# Design review of a minibinder against a DUF2240 family protein

A tyrosine in the last helix of the target, a DUF2240 family protein from Methanomassiliicoales, marked the site where two helices of an 86-residue minibinder converged. All structures and binding effects described here were predicted by computation, and none was measured.

Target sequence: MTDEPMLCAAAFFRNKGKSVVTEKEFLMGISMDFRWMPYSDAKELLAALLAAKVVKRDGDLIRPAFDVAGADVPVAYRPPADLIRKAAPSRETDSMNFPQIIAFAEKHGMRKKDFISASNALQKRLGISPEAAGLIVLRDNGTDISEIAEKVYSGISRE

Starting binder: SDFSEEEDADELLEQLEEAVGSDPDVAAEIMRKLVKSGGVKELSKFVKKISDKKTKKKLMSLFLILVAKYPDDKKLLEELIKSSAN

Predicted structure:
């Protein structure tokens, strides 16, 4: 399995030619110097790298928690567009709204029109939120909802 | 004592009634405990008796998500959907 977050961190420190940077230096380097992603995404990437212990914080300083020289980083490295989604537990929100559940249904082979129609029918029948109705439709269609159910549950509980 | 080492449905429902409307994170956790501990029918009765339309919609939504997520009793979800259609 490729450790894409580690590869990204290694590329950053190699391209900077440094073994330590400030947090601001990291965020600006990722977003403004290398133009890999917007600043807000760079903040999420840093949080994910810290949580995964790929980098470590010492006061205001960020250091790699691995041997950068030992990483096999391509010369023209650029992180894939989905790096944040894969690496950052907080990249996806604590909740999912109905449009996001529609996208999930489409990824799992349901036609958008059919999913919405079934969800609306259940919503009316049961007097529940569209998000909850959508989860029931997915489950009845044989889709594993266990990961997204927690996000929907959390979102509704906070309303 | 203020704490019970036993988490029976009656105690959890009392805690849920206190948490509803004041602390949604606590209410959500109590509902999880009720479903996991086999208090699904007791929770269903509690939610169906809620008079506030907005609160009932919210708690019924949360309840059905939990039952759908933990399908140890497939007939129960089907019967809850059937009886909730009223």
């Amino acid at each position: 399995m490729t450790d894409e977050p580690m590869l990204c961190a290694a590329a950053f420190f190699r391209n900077k030619g440094k073994s330590v940077v400030t947090e601001k230096e990291f965020l600006m380097g990722i977003s403004m110097d290398f133009r890999w992603m917007p600043y807000s995404d760079a903040k999420e990437l840093l949080a994910a790298l810290l949580a995964a212990k790929v980098v470590k914080r010492d006061g205001d300083l960020i250091r790699p928690a691995f041997d950068v020289a030992g990483a096999d980083v391509p010369v023209a490295y650029r992180p894939p567009a989905d790096l944040i989604r894969k690496a950052a537990p907080s990249r996806e929100t604590d909740s999912m709204n109905f449009p996001q559940i529609i996208a999930f249904a489409e990824k799992h082979g349901m036609r958008k029109k059919d999913f919405i129609s079934a969800s609306n029918a259940l919503q009316k029948r049961l007097g529940i939120s569209p998000e909850a109705a959508g989860l029931i439709v997915l489950r009845d269609n044989g889709t594993d909802i266990s990961e997204i159910a927690e996000k929907v549950y959390s979102g509704i509980s906070r309303e | 004592s203020d704490f019970s080492e036993e988490e029976d449905a009656d105690e959890l429902l009392e805690q849920l009634e206190e948490a509803v409307g004041s602390d949604p994170d606590v209410a959500a956790e109590i509902m999880r405990k009720l479903v996991k501990s086999g208090g699904v029918k007791e929770l269903s009765k509690f939610v169906k008796k809620i008079s506030d339309k907005k609160t009932k919609k919210k708690l019924m939504s949360l309840f059905l998500i939990l039952v759908a997520k933990y399908p140890d009793d497939k007939k129960l979800l089907e019967e809850l959907i059937k009886s909730s259609a009223n």

That tyrosine, Y153, was surrounded by binder A28 and R32 from helix 2 and L62, I65 and L66 from helix 4. Binder M60 and L64 covered target I128, while binder R32 and K69 formed salt bridges with target E150. Each candidate carried mutations to the template, meaning the best binder up to that point.

1. P to G at position 24 and M to T at position 31, both in helix 2, ranked lower than the template. Old and new residues alike only grazed target S157 and Y153, respectively, so the contacts did not explain the drop.

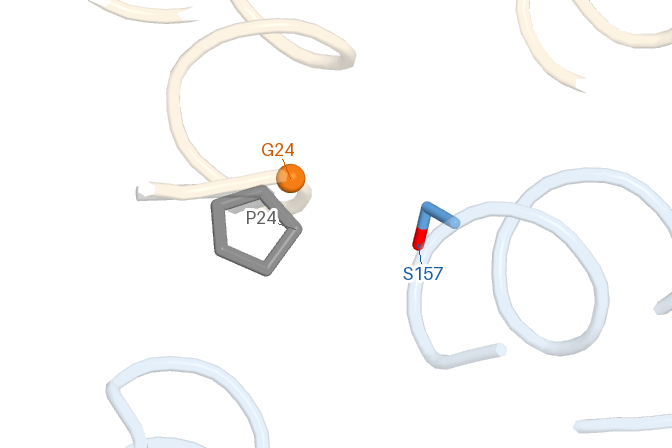
P to G at position 24 beside target S157, with the old side chain gray, the new one orange and target residues blue. Each close-up shows one of several predicted models, with close polar atoms joined by dashes; the text goes by what most predictions agree on, which may be fewer bonds.

2. The calculation disfavored K to R at position 58 with L to A at position 66, both in helix 4. The arginine kept a hydrogen bond to the target S157 backbone but lost the one to E159 and the packing against I156 and S157. The alanine scarcely reached target Y153. Either loss could have mattered.

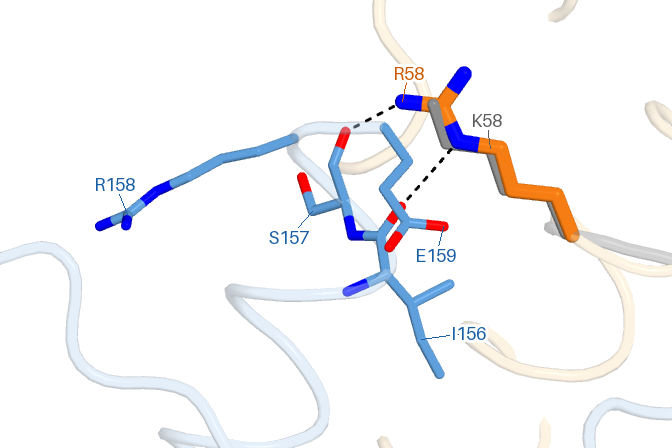
K to R at position 58, with target I156, S157, R158 and E159.

3. P to I at position 24 and A to S at loop position 85 left the ranking about level, and the template stayed. The isoleucine settled against target S157, and the serine preserved contact with target R125. A new backbone hydrogen bond from binder P71 to target R139 may have offset contacts lost by binder K57 and K58.

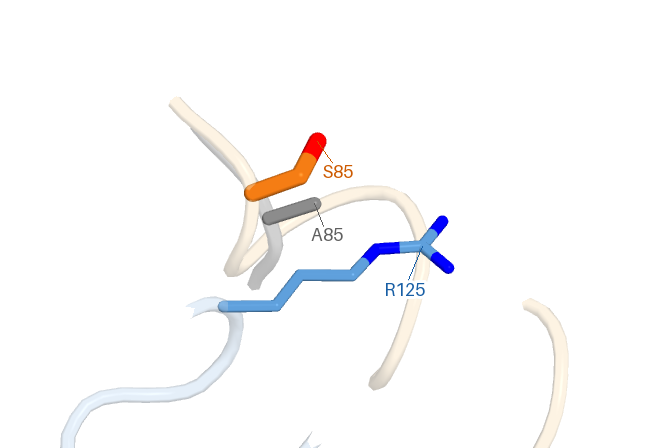
A to S at position 85, next to target R125.

4. L to H at position 62 with K to R at position 69, both in helix 4, ranked far lower. No reliable binding arrangement emerged. The leucine had nestled among target Y153, I156 and S157, where a more polar ring plausibly fitted poorly, although replacing the lysine beside target E150 may also have contributed.

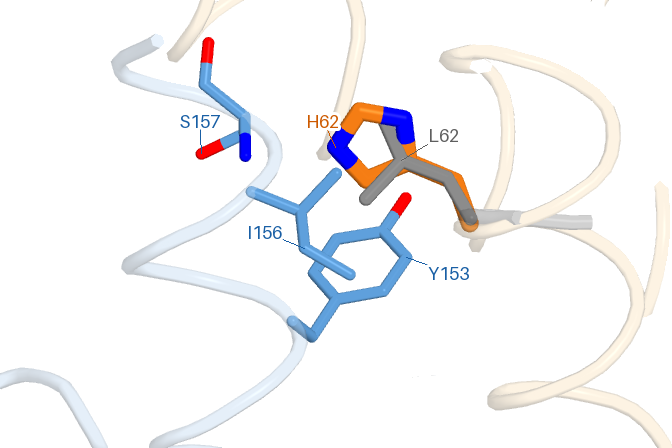
L to H at position 62, overlaid on the template pose with target Y153, I156 and S157.

5. K to Y at position 57, L to T at 62, L to W at 77 and A to N at 85 were strongly disfavored. The binder could not be placed with confidence. Threonine may have been too short and polar to cover target Y153 and I156, or the new aromatics may have crowded target I128 and R139.

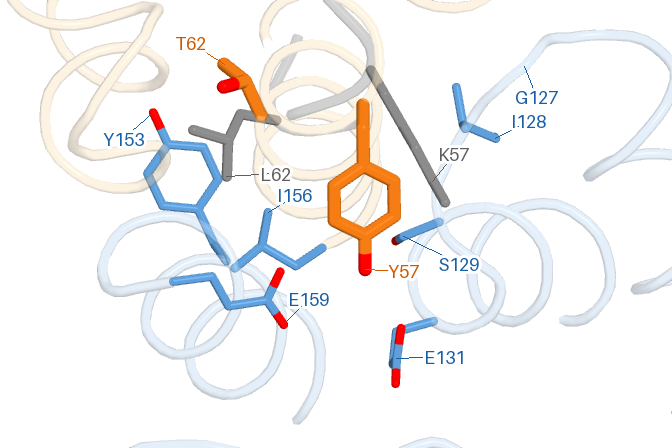
K to Y at position 57 and L to T at 62, overlaid on the template pose near target I128, S129, Y153 and I156.

6. The candidate with P to L at position 24, K to Y at 58, I to F at 65 and A to D at 68 ranked far lower. It yielded no dependable pose. Binder I65 had sat among target A132, L135, A149 and Y153, a pocket perhaps too tight for phenylalanine, but no single cause was isolated.

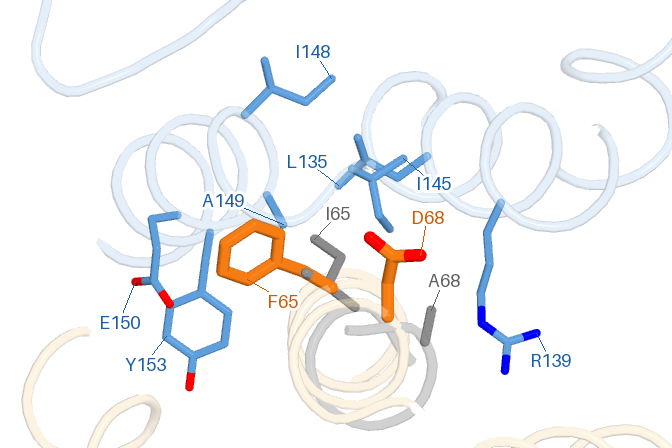
I to F at position 65 and A to D at 68, overlaid on the template pose near target L135, R139, A149 and Y153.

7. D to I at position 2, S to R at 22, D to G at 25 and I to M at 81 ranked higher and were all carried forward. In helix 5, isoleucine had touched target L126, whereas methionine reached target L122 and I136 and hydrogen-bonded to R125 through its own backbone. A long, flexible side chain plausibly suited this hydrophobic patch, though credit belonged to the whole set. Binder I2 made no lasting contact, G25 brushed target Y39 and S157, and binder R22 lay near the similarly charged target R35.

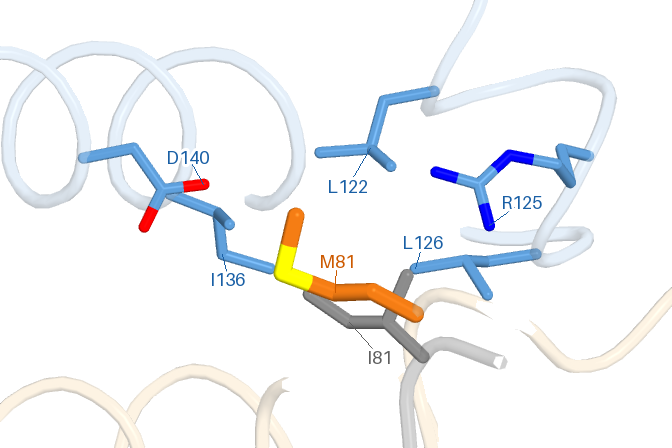
I to M at position 81, with target L122, R125, L126 and I136.

8. D to T at position 23 and E to Q at position 29 were disfavored. In the new template, binder loop residue D23 rested against target P38 and Y39 and hydrogen-bonded to the Y39 backbone, while binder E29 in helix 2 also met that tyrosine. Neither replacement held these contacts, which probably accounted for the decline.

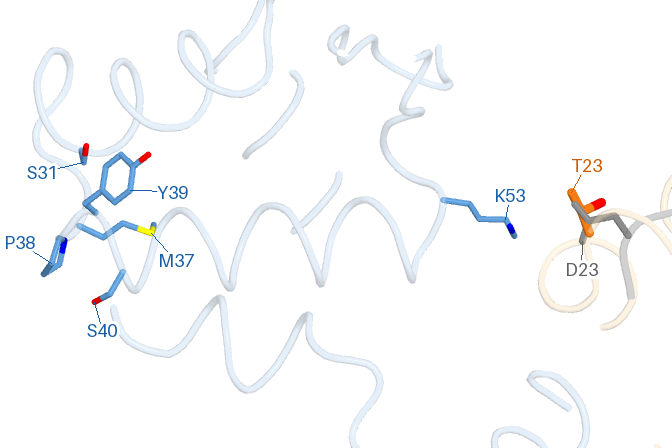
D to T at position 23, near target P38, Y39 and S40.

9. Combining D to E at position 23, L to V at 62, L to D at 66 and L to E at 77 gave a far lower rank. Binder E77 formed a salt bridge with target R139 but also approached the acidic D140. The pose shifted, binder E23 disengaged, and the salt bridge from binder R32 to target E150 broke. Thinner hydrophobic cover over target Y153 and I156 was a likely contributor.

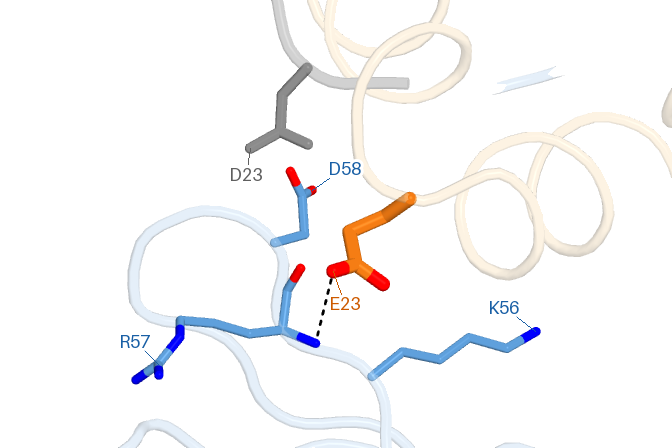
D to E at position 23, with target K56, R57 and D58.

10. The calculation neither favored nor disfavored I to S at position 2, Y to F at 70, L to R at 80 and M to D at 81, so the template stood. The methionine's contacts vanished, while binder R80 gained a salt bridge with target D140. The two effects may have cancelled.

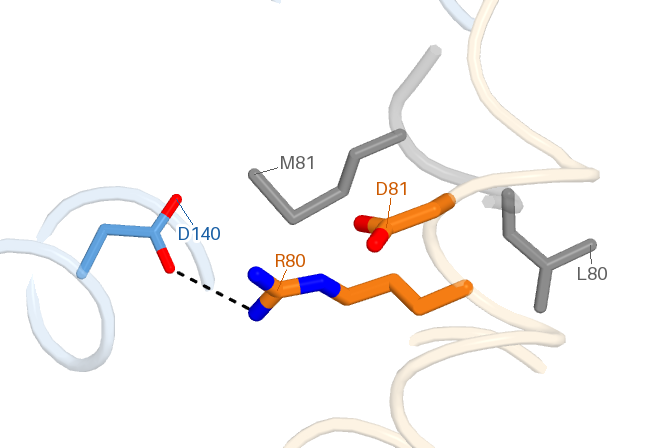
M to D at position 81 and L to R at 80, with target D140.

11. E to M at position 29 with K to E at position 58 ranked lower. The methionine kept contact with target Y39 and added target M28. The new glutamate lost the lysine's hydrogen bond and packing at target E159, perhaps because that acidic chain end repelled it.

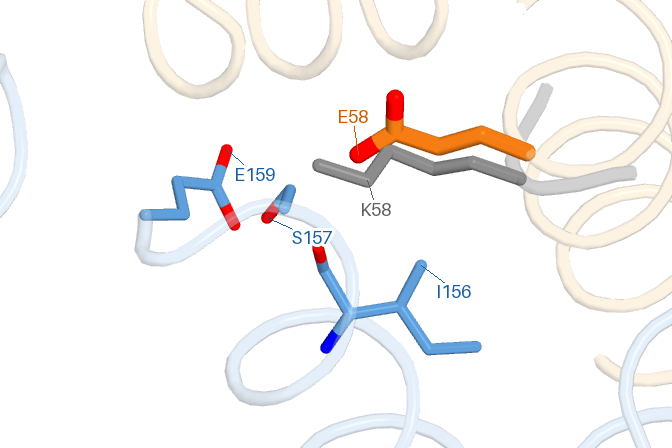
K to E at position 58, beside target I156, S157 and E159.

12. D to F at position 23, A to V at 28, K to Q at 57 and S to E at 83 were heavily disfavored. Phenylalanine traded the hydrogen bond at target Y39 for packing against target M32 and R35. Valine retained target Y153 and added S157. These contacts did not readily explain so large a fall.

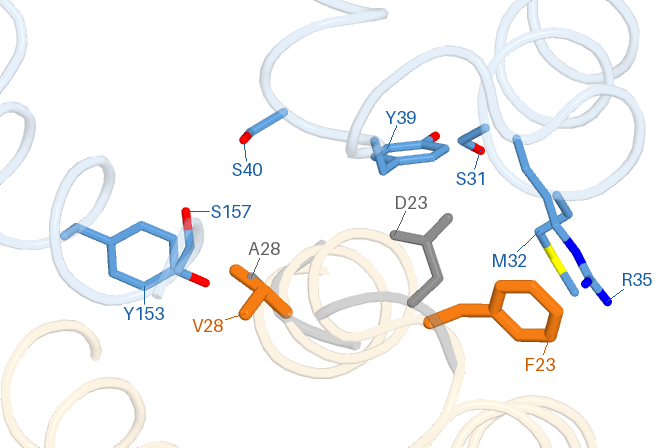
D to F at position 23 and A to V at 28, with target M32, R35, Y39, Y153 and S157.

13. With D to W at position 23, A to Y at 68, L to E at 77 and A to N at 85, the candidate ranked lower. In a shifted pose, the tryptophan met target E44, the tyrosine lay against target I136 and R139, and the glutamate paired with R139. These gains apparently did not repay the lost hydrogen bonds of binder D23 and A68.

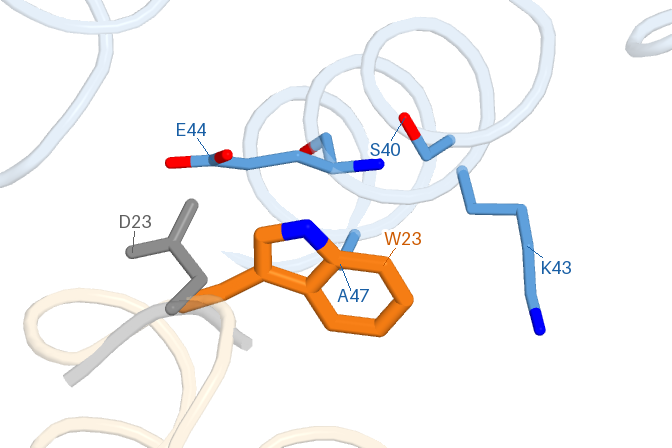
D to W at position 23, near target S40, K43, E44 and A47.

14. P to G at position 24 with K to M at position 69 was favored, and this candidate became the template. The methionine stayed against target A149 without the lysine's salt bridge to E150, and binder K58 regained contact with target I156 and S157. The glycine only skimmed S157. A neutral side chain may have suited the pocket's edge, but neither mutation was tested alone, and the same glycine had appeared in the lower-ranked first candidate.

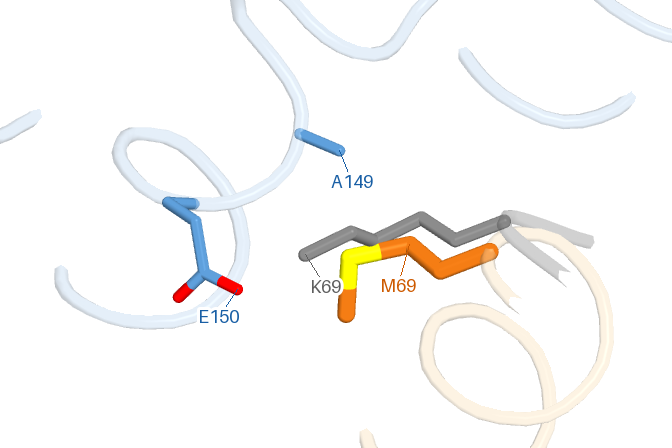
K to M at position 69, beside target A149 and E150.

15. R to Y at position 22, G to E at 25, L to A at 66 and L to V at 80 ranked lower. The tyrosine engaged target S31, M32 and R35, and the glutamate formed a salt bridge with target K43, so the contacts offered no clear explanation. The alanine still touched target Y153 but may have covered it less well, as in the second candidate.

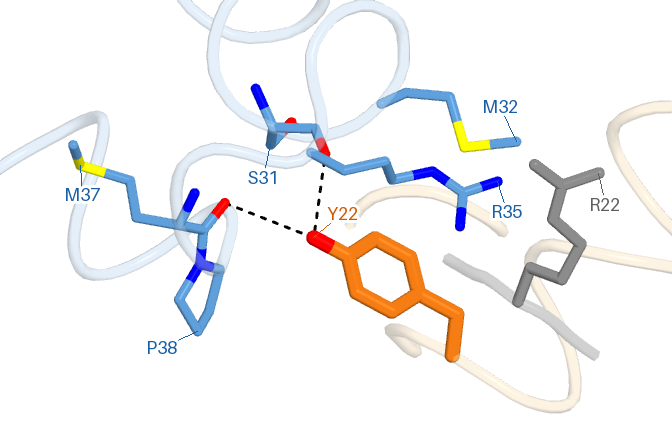
R to Y at position 22, with target S31, M32 and R35.

Candidate 14 was the best overall, ranking above the start with a confidently predicted interface. It carried the new binder residues I2, R22, G24, G25, M69 and M81.

Final binder: SIFSEEEDADELLEQLEEAVGRDGGVAAEIMRKLVKSGGVKELSKFVKKISDKKTKKKLMSLFLILVAMYPDDKKLLEELMKSSAN

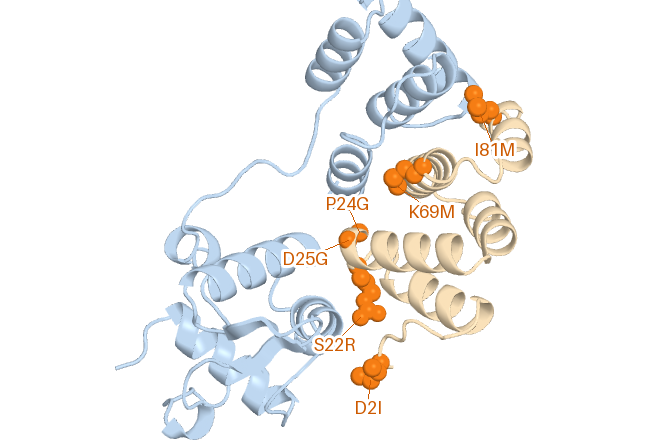
The whole final complex, with the target pale blue, the binder pale orange and side chains that differ from the start as orange spheres.

The predictions favored a hydrophobic face on binder helix 4, with L62, I65 and L66 around target Y153, and M60 and L64 over target I128. Methionines at binder positions 69 and 81 extended that surface, although neither was shown to be essential. Around it, the favored design placed an aspartate at 23 by the target Y39 backbone, an arginine at 32 by target E150, a lysine at 58 by the target's C-terminus and a small alanine at 68 by target R139. Every candidate that replaced binder D23, K58, L62, L66 or A68 ranked lower, always alongside other mutations. On that evidence, the predictions argued against shorter or more polar side chains at 62 and 66, and against trading the hydrogen bond at 23 for aromatic bulk.